User: Which surface does this nanobody cover on its target, a Streptomyces acyl carrier protein?

Target: MSQKAVTLSSDEILARVRVIVAEELELEDEPAAVDPSARFVEDFDADSLALIQILARIDKELTISVPVEEAENLVDLRTLADHVIALAGAERV

Starting nanobody: QLQLVESGGGLVQAGGSMRLSCAASRNIFGAPVGWHRQAPGKQRELVAKIVVRRTDYADSVKGRFTISRDNTKNTVYLQMNSLKVEDTAVYYCAAYDYFDDVTYWGQGTQVTVSS

Predicted starting complex, target first:
Amino acid sequence: MSQKAVTLSSDEILARVRVIVAEELELEDEPAAVDPSARFVEDFDADSLALIQILARIDKELTISVPVEEAENLVDLRTLADHVIALAGAERV
Amino acid sequence: QLQLVESGGGLVQAGGSMRLSCAASRNIFGAPVGWHRQAPGKQRELVAKIVVRRTDYADSVKGRFTISRDNTKNTVYLQMNSLKVEDTAVYYCAAYDYFDDVTYWGQGTQVTVSS
């Protein structure tokens, strides 16, 4: 799909990040039902490989590279999605 | 739900400095956060906004105010320098939540600049 003339909206990015997280963490919940405040490590038992693969897929599928100095703050779906939306320049308000 | 609590307001002499704090009840690292102000009889106006590291300022405060964030404390700051009587207002912190599609507001903190 062409990404040139259409900037991804915050809603589109949020939906794509939900799917990536749910798949890489092998969650049973539908992506839309994943608790955005549940911690990747503490609540989903994510390891460092899963976290690396989530960021790699975001880079590959959305063309958004998360800087290493910012990644340590991305502990749950909410913080990850918020950050990716900001990096894409798709923030509202 | 997100709760925001502003602090740091008070009385300050024109030309002085003051720092406001906005403490959040959860991590708001990537969320858009703004400082707004409302003087008596006037409409609330955006003063400064931060999204991750990107900042924007109202023309009336550019060069004098600085918005910043401490992610370890879930806190956003507004450093106000070279204050003017015209900066007198109630200052509000606001943060947008993409999952709730709602803007959350604090209760406000009074800043009074005396000449």

Advisor: It covers mainly the target's helical face from E70 to A86 and the tail beyond, where charged and nonpolar side chains mingle. Numbering is sequential along each chain, not by an antibody scheme. All structures and binding outcomes here are computed, not measured.

User: In the first round, does the binder change Y96→D reduce affinity?

Advisor: No, predicted affinity increases. In CDR3, tyrosine lies against target R92 and hydrogen-bonds to it. Aspartate touches both R92 and V93 and bonds to their backbone, which may steady the tail. Binder P32 also gains contact with target A86 and E91, and binder K49 forms a salt bridge with E91. This becomes the parent sequence, the base for further changes.

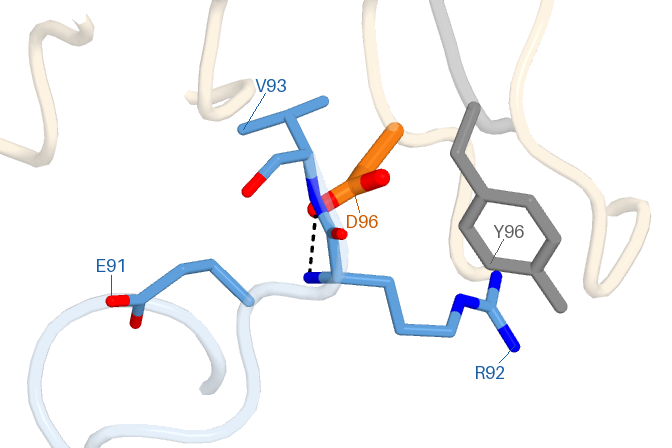
Y96→D, with the old side chain gray, the new one orange and target E91, R92 and V93 blue. Here and below, any dashes link polar atoms that lie close in one sampled model; the description keeps to bonds found in a majority of the models.

User: Does D96→L compromise binding relative to the parent sequence?

Advisor: Yes, severely in the prediction, which finds no reliable pose. Leucine's side chain cannot hydrogen-bond to the target's tail, a plausible cause. D96 stays.

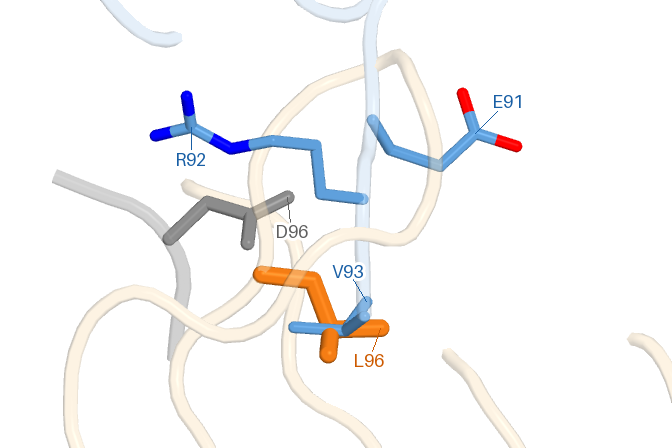
D96→L laid onto the earlier pose, beside target E91, R92 and V93.

User: What's P32→L likely to do to binding?

Advisor: Likely diminish it greatly. This CDR1 proline rests on target A86 and E91, while the leucine variant cannot be placed with confidence. The compact, rigid ring may shape the loop, and it stays.

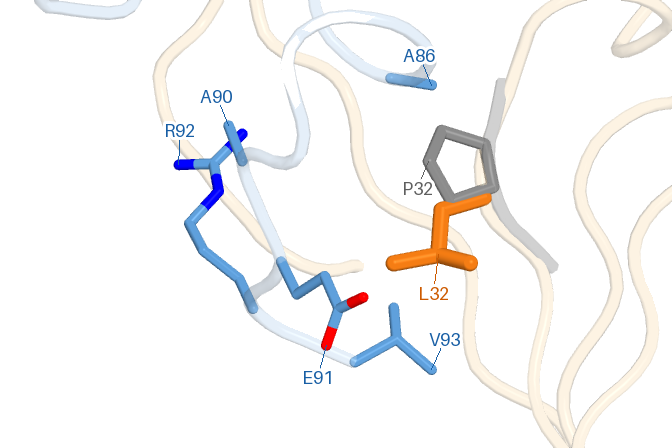
P32→L near target A86, A90 and E91.

User: Do D96→L and F99→Y together reduce affinity?

Advisor: Yes, predicted affinity falls sharply, with no dependable pose. In CDR3, F99 sits among target L14, P36, L77, R78 and A81. A hydroxyl might not suit that largely nonpolar patch, but D96→L alone does similar damage, so tyrosine's effect is unknown. Neither is kept.

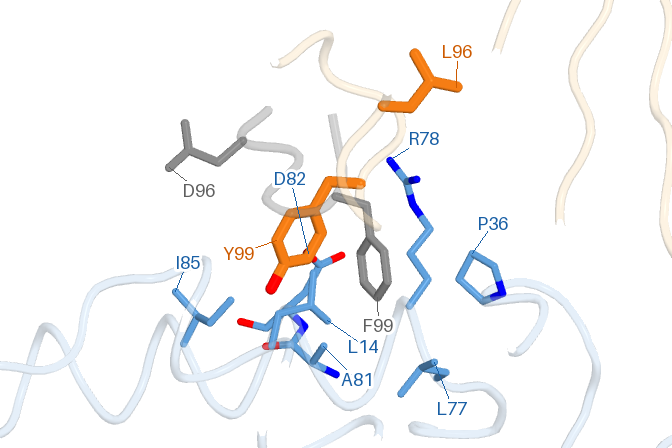
F99→Y and D96→L, with target L14, P36, L77 and A81.

User: Do G34→I and T103→S compromise binding?

Advisor: Yes, modelled binding is far worse, and both are dropped. Binder G34 only grazes target V93, and T103 grazes R92 and V93. The variant's placement is uncertain, and such light contacts don't explain the loss.

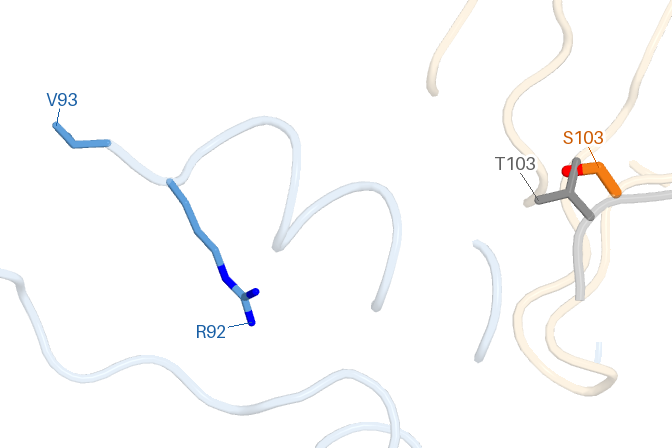
T103→S beside target R92 and V93.

User: What are D96→E and Y98→L likely to do?

Advisor: Likely weaken binding greatly; no convincing complex is predicted. In CDR3, Y98 lies on target D82, I85 and A90 and bonds to the E91 backbone. Losing its ring could hurt, as could lengthening the acid at binder position 96. The parent sequence stands.

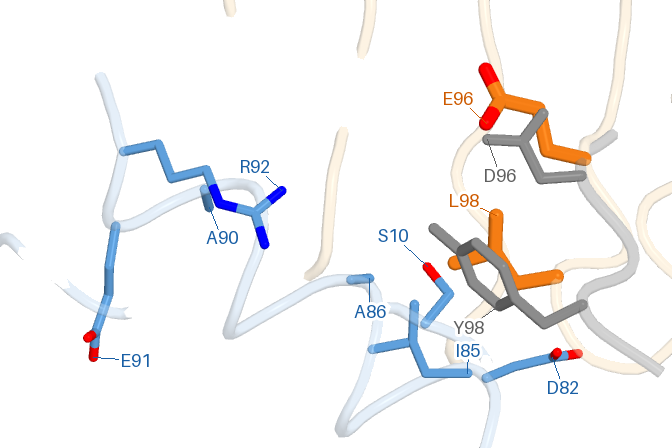
Y98→L and D96→E, with target D82, I85, A90 and R92.

User: Does Y98→F reduce affinity?

Advisor: No, computed affinity rises. Phenylalanine gives up the bond to target E91 but keeps the packing, adds A86 and bonds through its own backbone to D82. Binder D100 gains a salt bridge with target R78, though binder R53 loses packing on E70. The ring may settle better on this partly nonpolar surface. F98 joins the parent sequence.

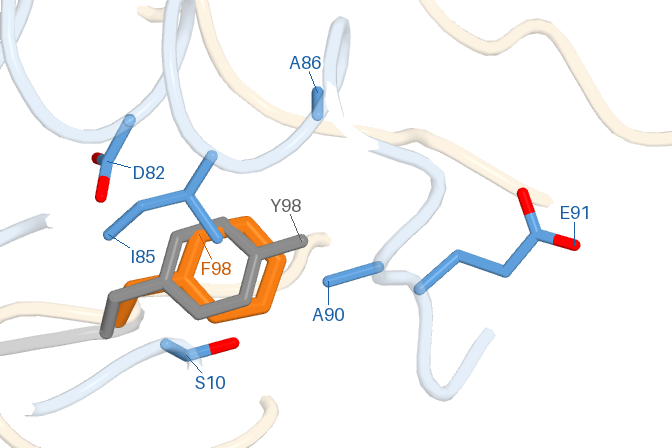
Y98→F among target D82, I85, A86 and A90.

User: Do P32→K and T103→E compromise binding?

Advisor: Yes, predicted binding suffers badly, and no trustworthy pose emerges. Both put charges near the target's tail. Losing the proline against target A86 and E91 is again a suspect, but this round cannot separate the changes. Both are discarded.

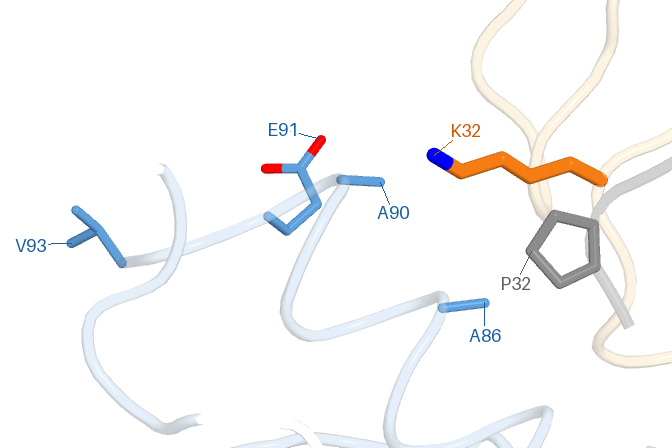
P32→K near target A86, E91 and V93.

User: What's A31→V likely to do?

Advisor: Likely diminish binding, so alanine stays. In CDR1, it just brushes target D82. Valine presses against that acid, a poor partner for a greasy group, and binder N27 loses contact with target T79, suggesting that the added bulk nudges the loop.

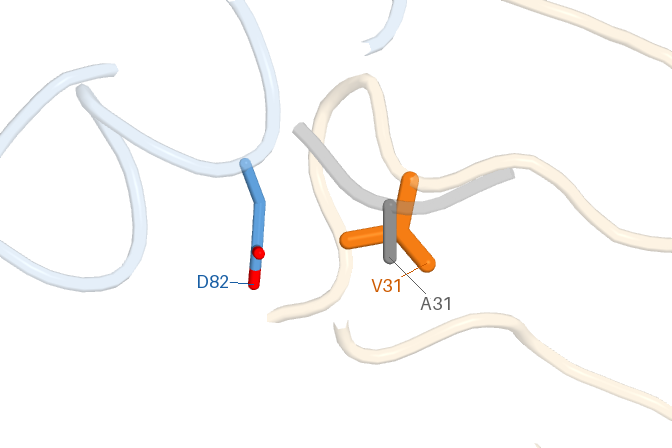
A31→V beside target D82.

User: Does D97→E reduce affinity?

Advisor: Yes, predicted affinity decreases, so D97 remains. Either CDR3 acid forms a salt bridge with target R78 while sitting near the like-charged D82. The contacts don't explain the difference.

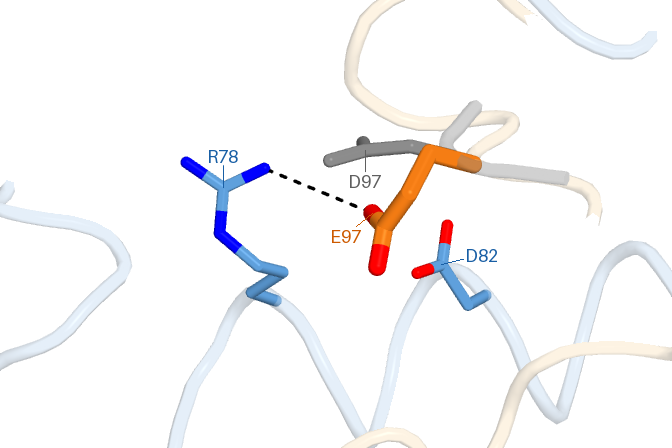
D97→E with target R78 and D82.

User: Does V52→G compromise binding?

Advisor: No, it roughly matches the parent sequence in the prediction. In CDR2, valine contacts target H83, A86 and L87, whereas glycine hardly reaches the target. Binder G30 gains a backbone hydrogen bond to H83 as binder F29 leaves it, and binder R53 trades its E70 salt bridge for backbone-mediated bonds with E69 and E70. Gains may offset losses, and the change is not adopted.

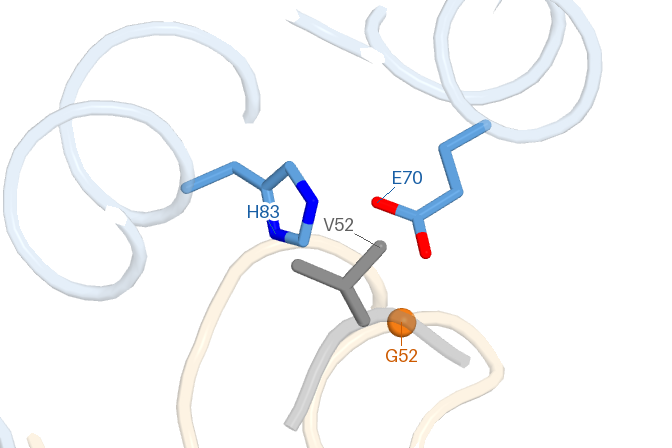
V52→G near target E70 and H83, with the old binder laid onto the new pose.

User: What's V52→G with R53→Y likely to do?

Advisor: Likely enhance binding. In place of arginine's salt bridge, tyrosine lies against target E69 and E70 and hydrogen-bonds to N73, while its backbone bonds to E70. The bond from binder G30 to H83 reappears, though binder D100 loses its bridge. Since V52→G alone is neutral, tyrosine appears to supply the gain, perhaps helped by glycine's flexibility. Both enter the parent sequence.

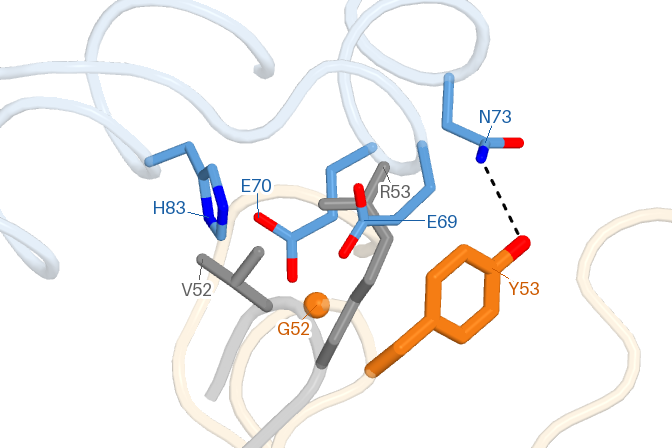
R53→Y and V52→G near target E69, E70, N73 and H83, with the old binder laid onto the new pose.

User: Does F29→T reduce affinity?

Advisor: Yes, computed affinity drops. The CDR1 phenylalanine spans target E70, N73 and L74. Threonine misses E70, and binder Y53 loses its bond to N73, so the larger ring may also support that tyrosine. F29 stays.

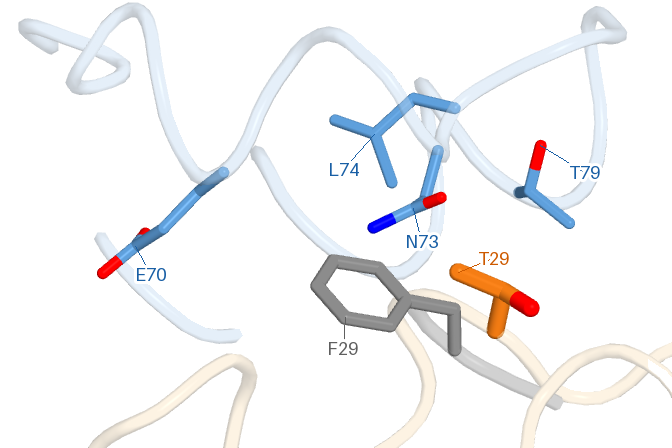
F29→T beside target E70, N73 and L74.

User: Does G52→F compromise binding?

Advisor: Yes, predicted binding is far worse. Phenylalanine adds packing on target E70, H83 and L87, but binder G30 loses a hydrogen bond to H83, and binder Y53 loses those to E70 and N73. Glycine and valine are both tolerated, so the ring is probably too bulky. G52 stays.

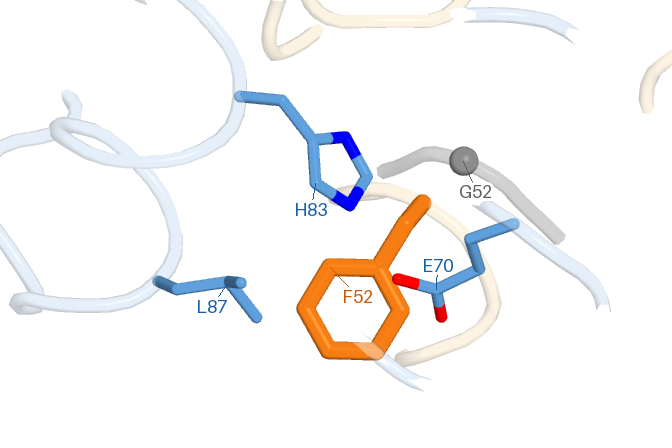
G52→F among target E70, H83 and L87.

User: What are R26→A and K49→R likely to do?

Advisor: Likely diminish binding, so neither is kept. Alanine in CDR1 removes a like charge near target R78, but also the packing there. Arginine in CDR2 preserves lysine's charge yet loses its hold on target E91 and V93. Binder P32 and D96 shed tail contacts too, which may explain the decline, though neither change is isolated.

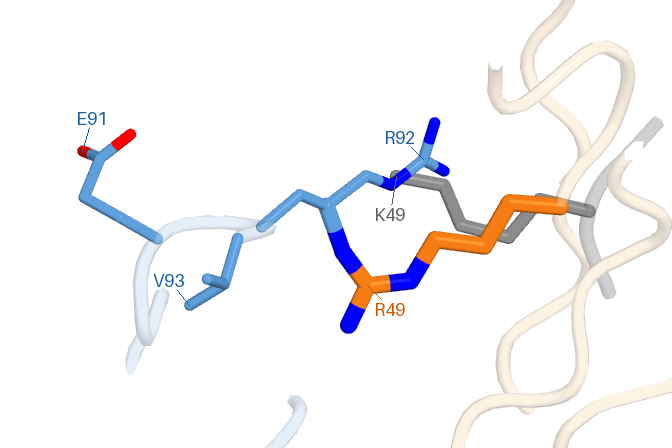
K49→R near target E91, R92 and V93.

User: Do G34→Q and F98→R reduce affinity?

Advisor: Yes, predicted affinity falls steeply. Glutamine finds no steady partner. Arginine forms salt bridges with target D82 and E91 but gives up A86 and A90. The binder shifts, and its G30 loses its bonds to target H83. The new charge pairs apparently cannot compensate, although either change could be responsible. Both are dropped.

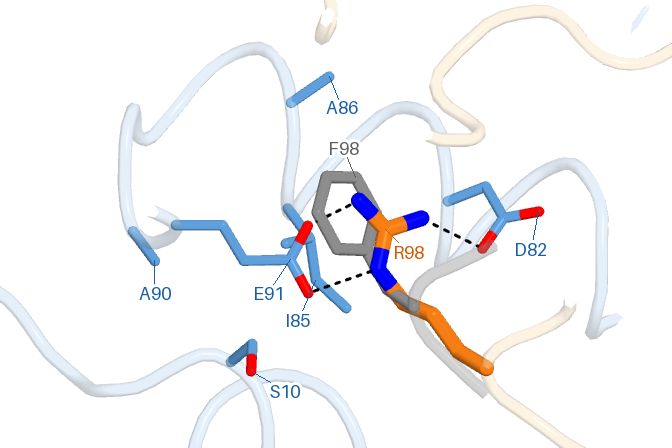
F98→R among target D82, I85 and E91.

User: Do G30→I and D101→H compromise binding?

Advisor: Yes, modelled binding is much weaker. In CDR1, isoleucine touches target H83 without glycine's backbone bonds. In CDR3, histidine swaps the salt bridge with target R92 for a hydrogen bond to D11. Binder N27 and F29 also lose contacts. Either lost anchor could matter, and the parent sequence stands.

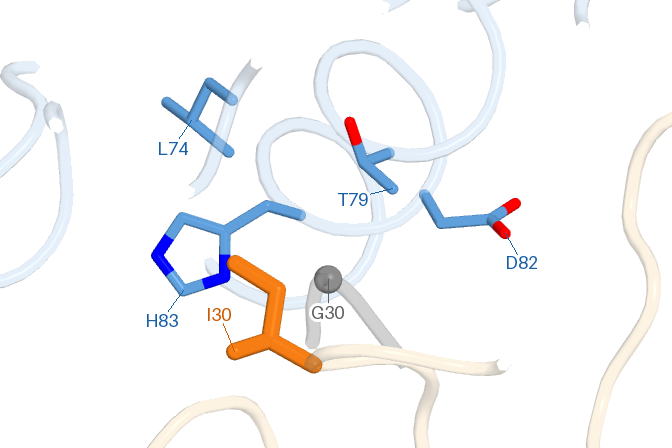
G30→I near target L74, T79, D82 and H83.

User: What's F98→Y likely to do?

Advisor: Likely nothing much. Tyrosine keeps phenylalanine's contacts and adds hydrogen bonds to the backbone of target A90 and E91, perhaps only repaying the cost of taking its hydroxyl out of water. Phenylalanine's earlier advantage thus seems to depend on the surrounding sequence. F98 stays.

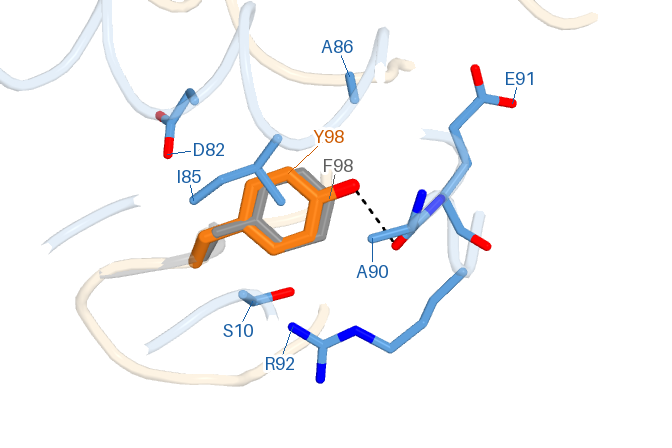
F98→Y among target D82, I85, A90 and E91.

User: Which design comes out best overall?

Advisor: The one carrying V52→G, R53→Y, Y96→D and Y98→F, predicted to bind far better than the start and with a confidently modelled interface: QLQLVESGGGLVQAGGSMRLSCAASRNIFGAPVGWHRQAPGKQRELVAKIVGYRTDYADSVKGRFTISRDNTKNTVYLQMNSLKVEDTAVYYCAADDFFDDVTYWGQGTQVTVSS

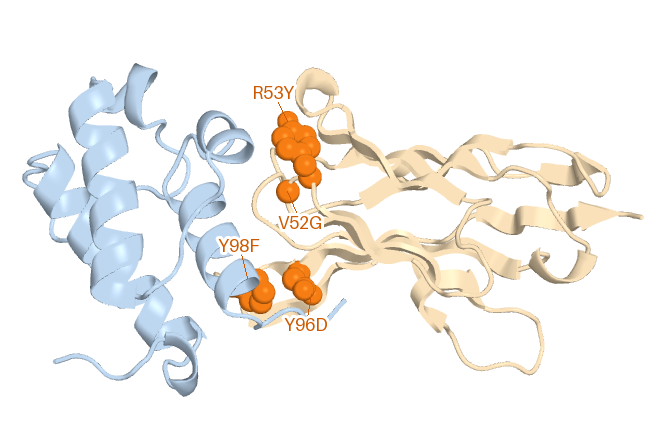
The final complex, with the target pale blue, the binder pale orange and side chains that differ from the start as orange spheres.

User: What does this target want from a binder?

Advisor: The predictions favor aromatic side chains across its face: binder F29 and Y53 around target E70 and N73, phenylalanine or tyrosine at binder position 98 over I85 and A86, and binder F99 in the patch around L14 and L77. They favor holding the target's tail with binder D96 hydrogen-bonding to its backbone, P32 packing alongside, and K49 and D101 pairing with target E91 and R92. Binder D97 suits target R78 better than a longer acid does, and binder G30 offers its backbone to H83. Support for G30, K49, F99 and D101 is less direct, since none is changed alone.

The predictions disfavor leucine at binder positions 32 and 96, extra bulk at 31, a large ring at 52, and added contacts that come at the expense of the backbone bonds to target H83.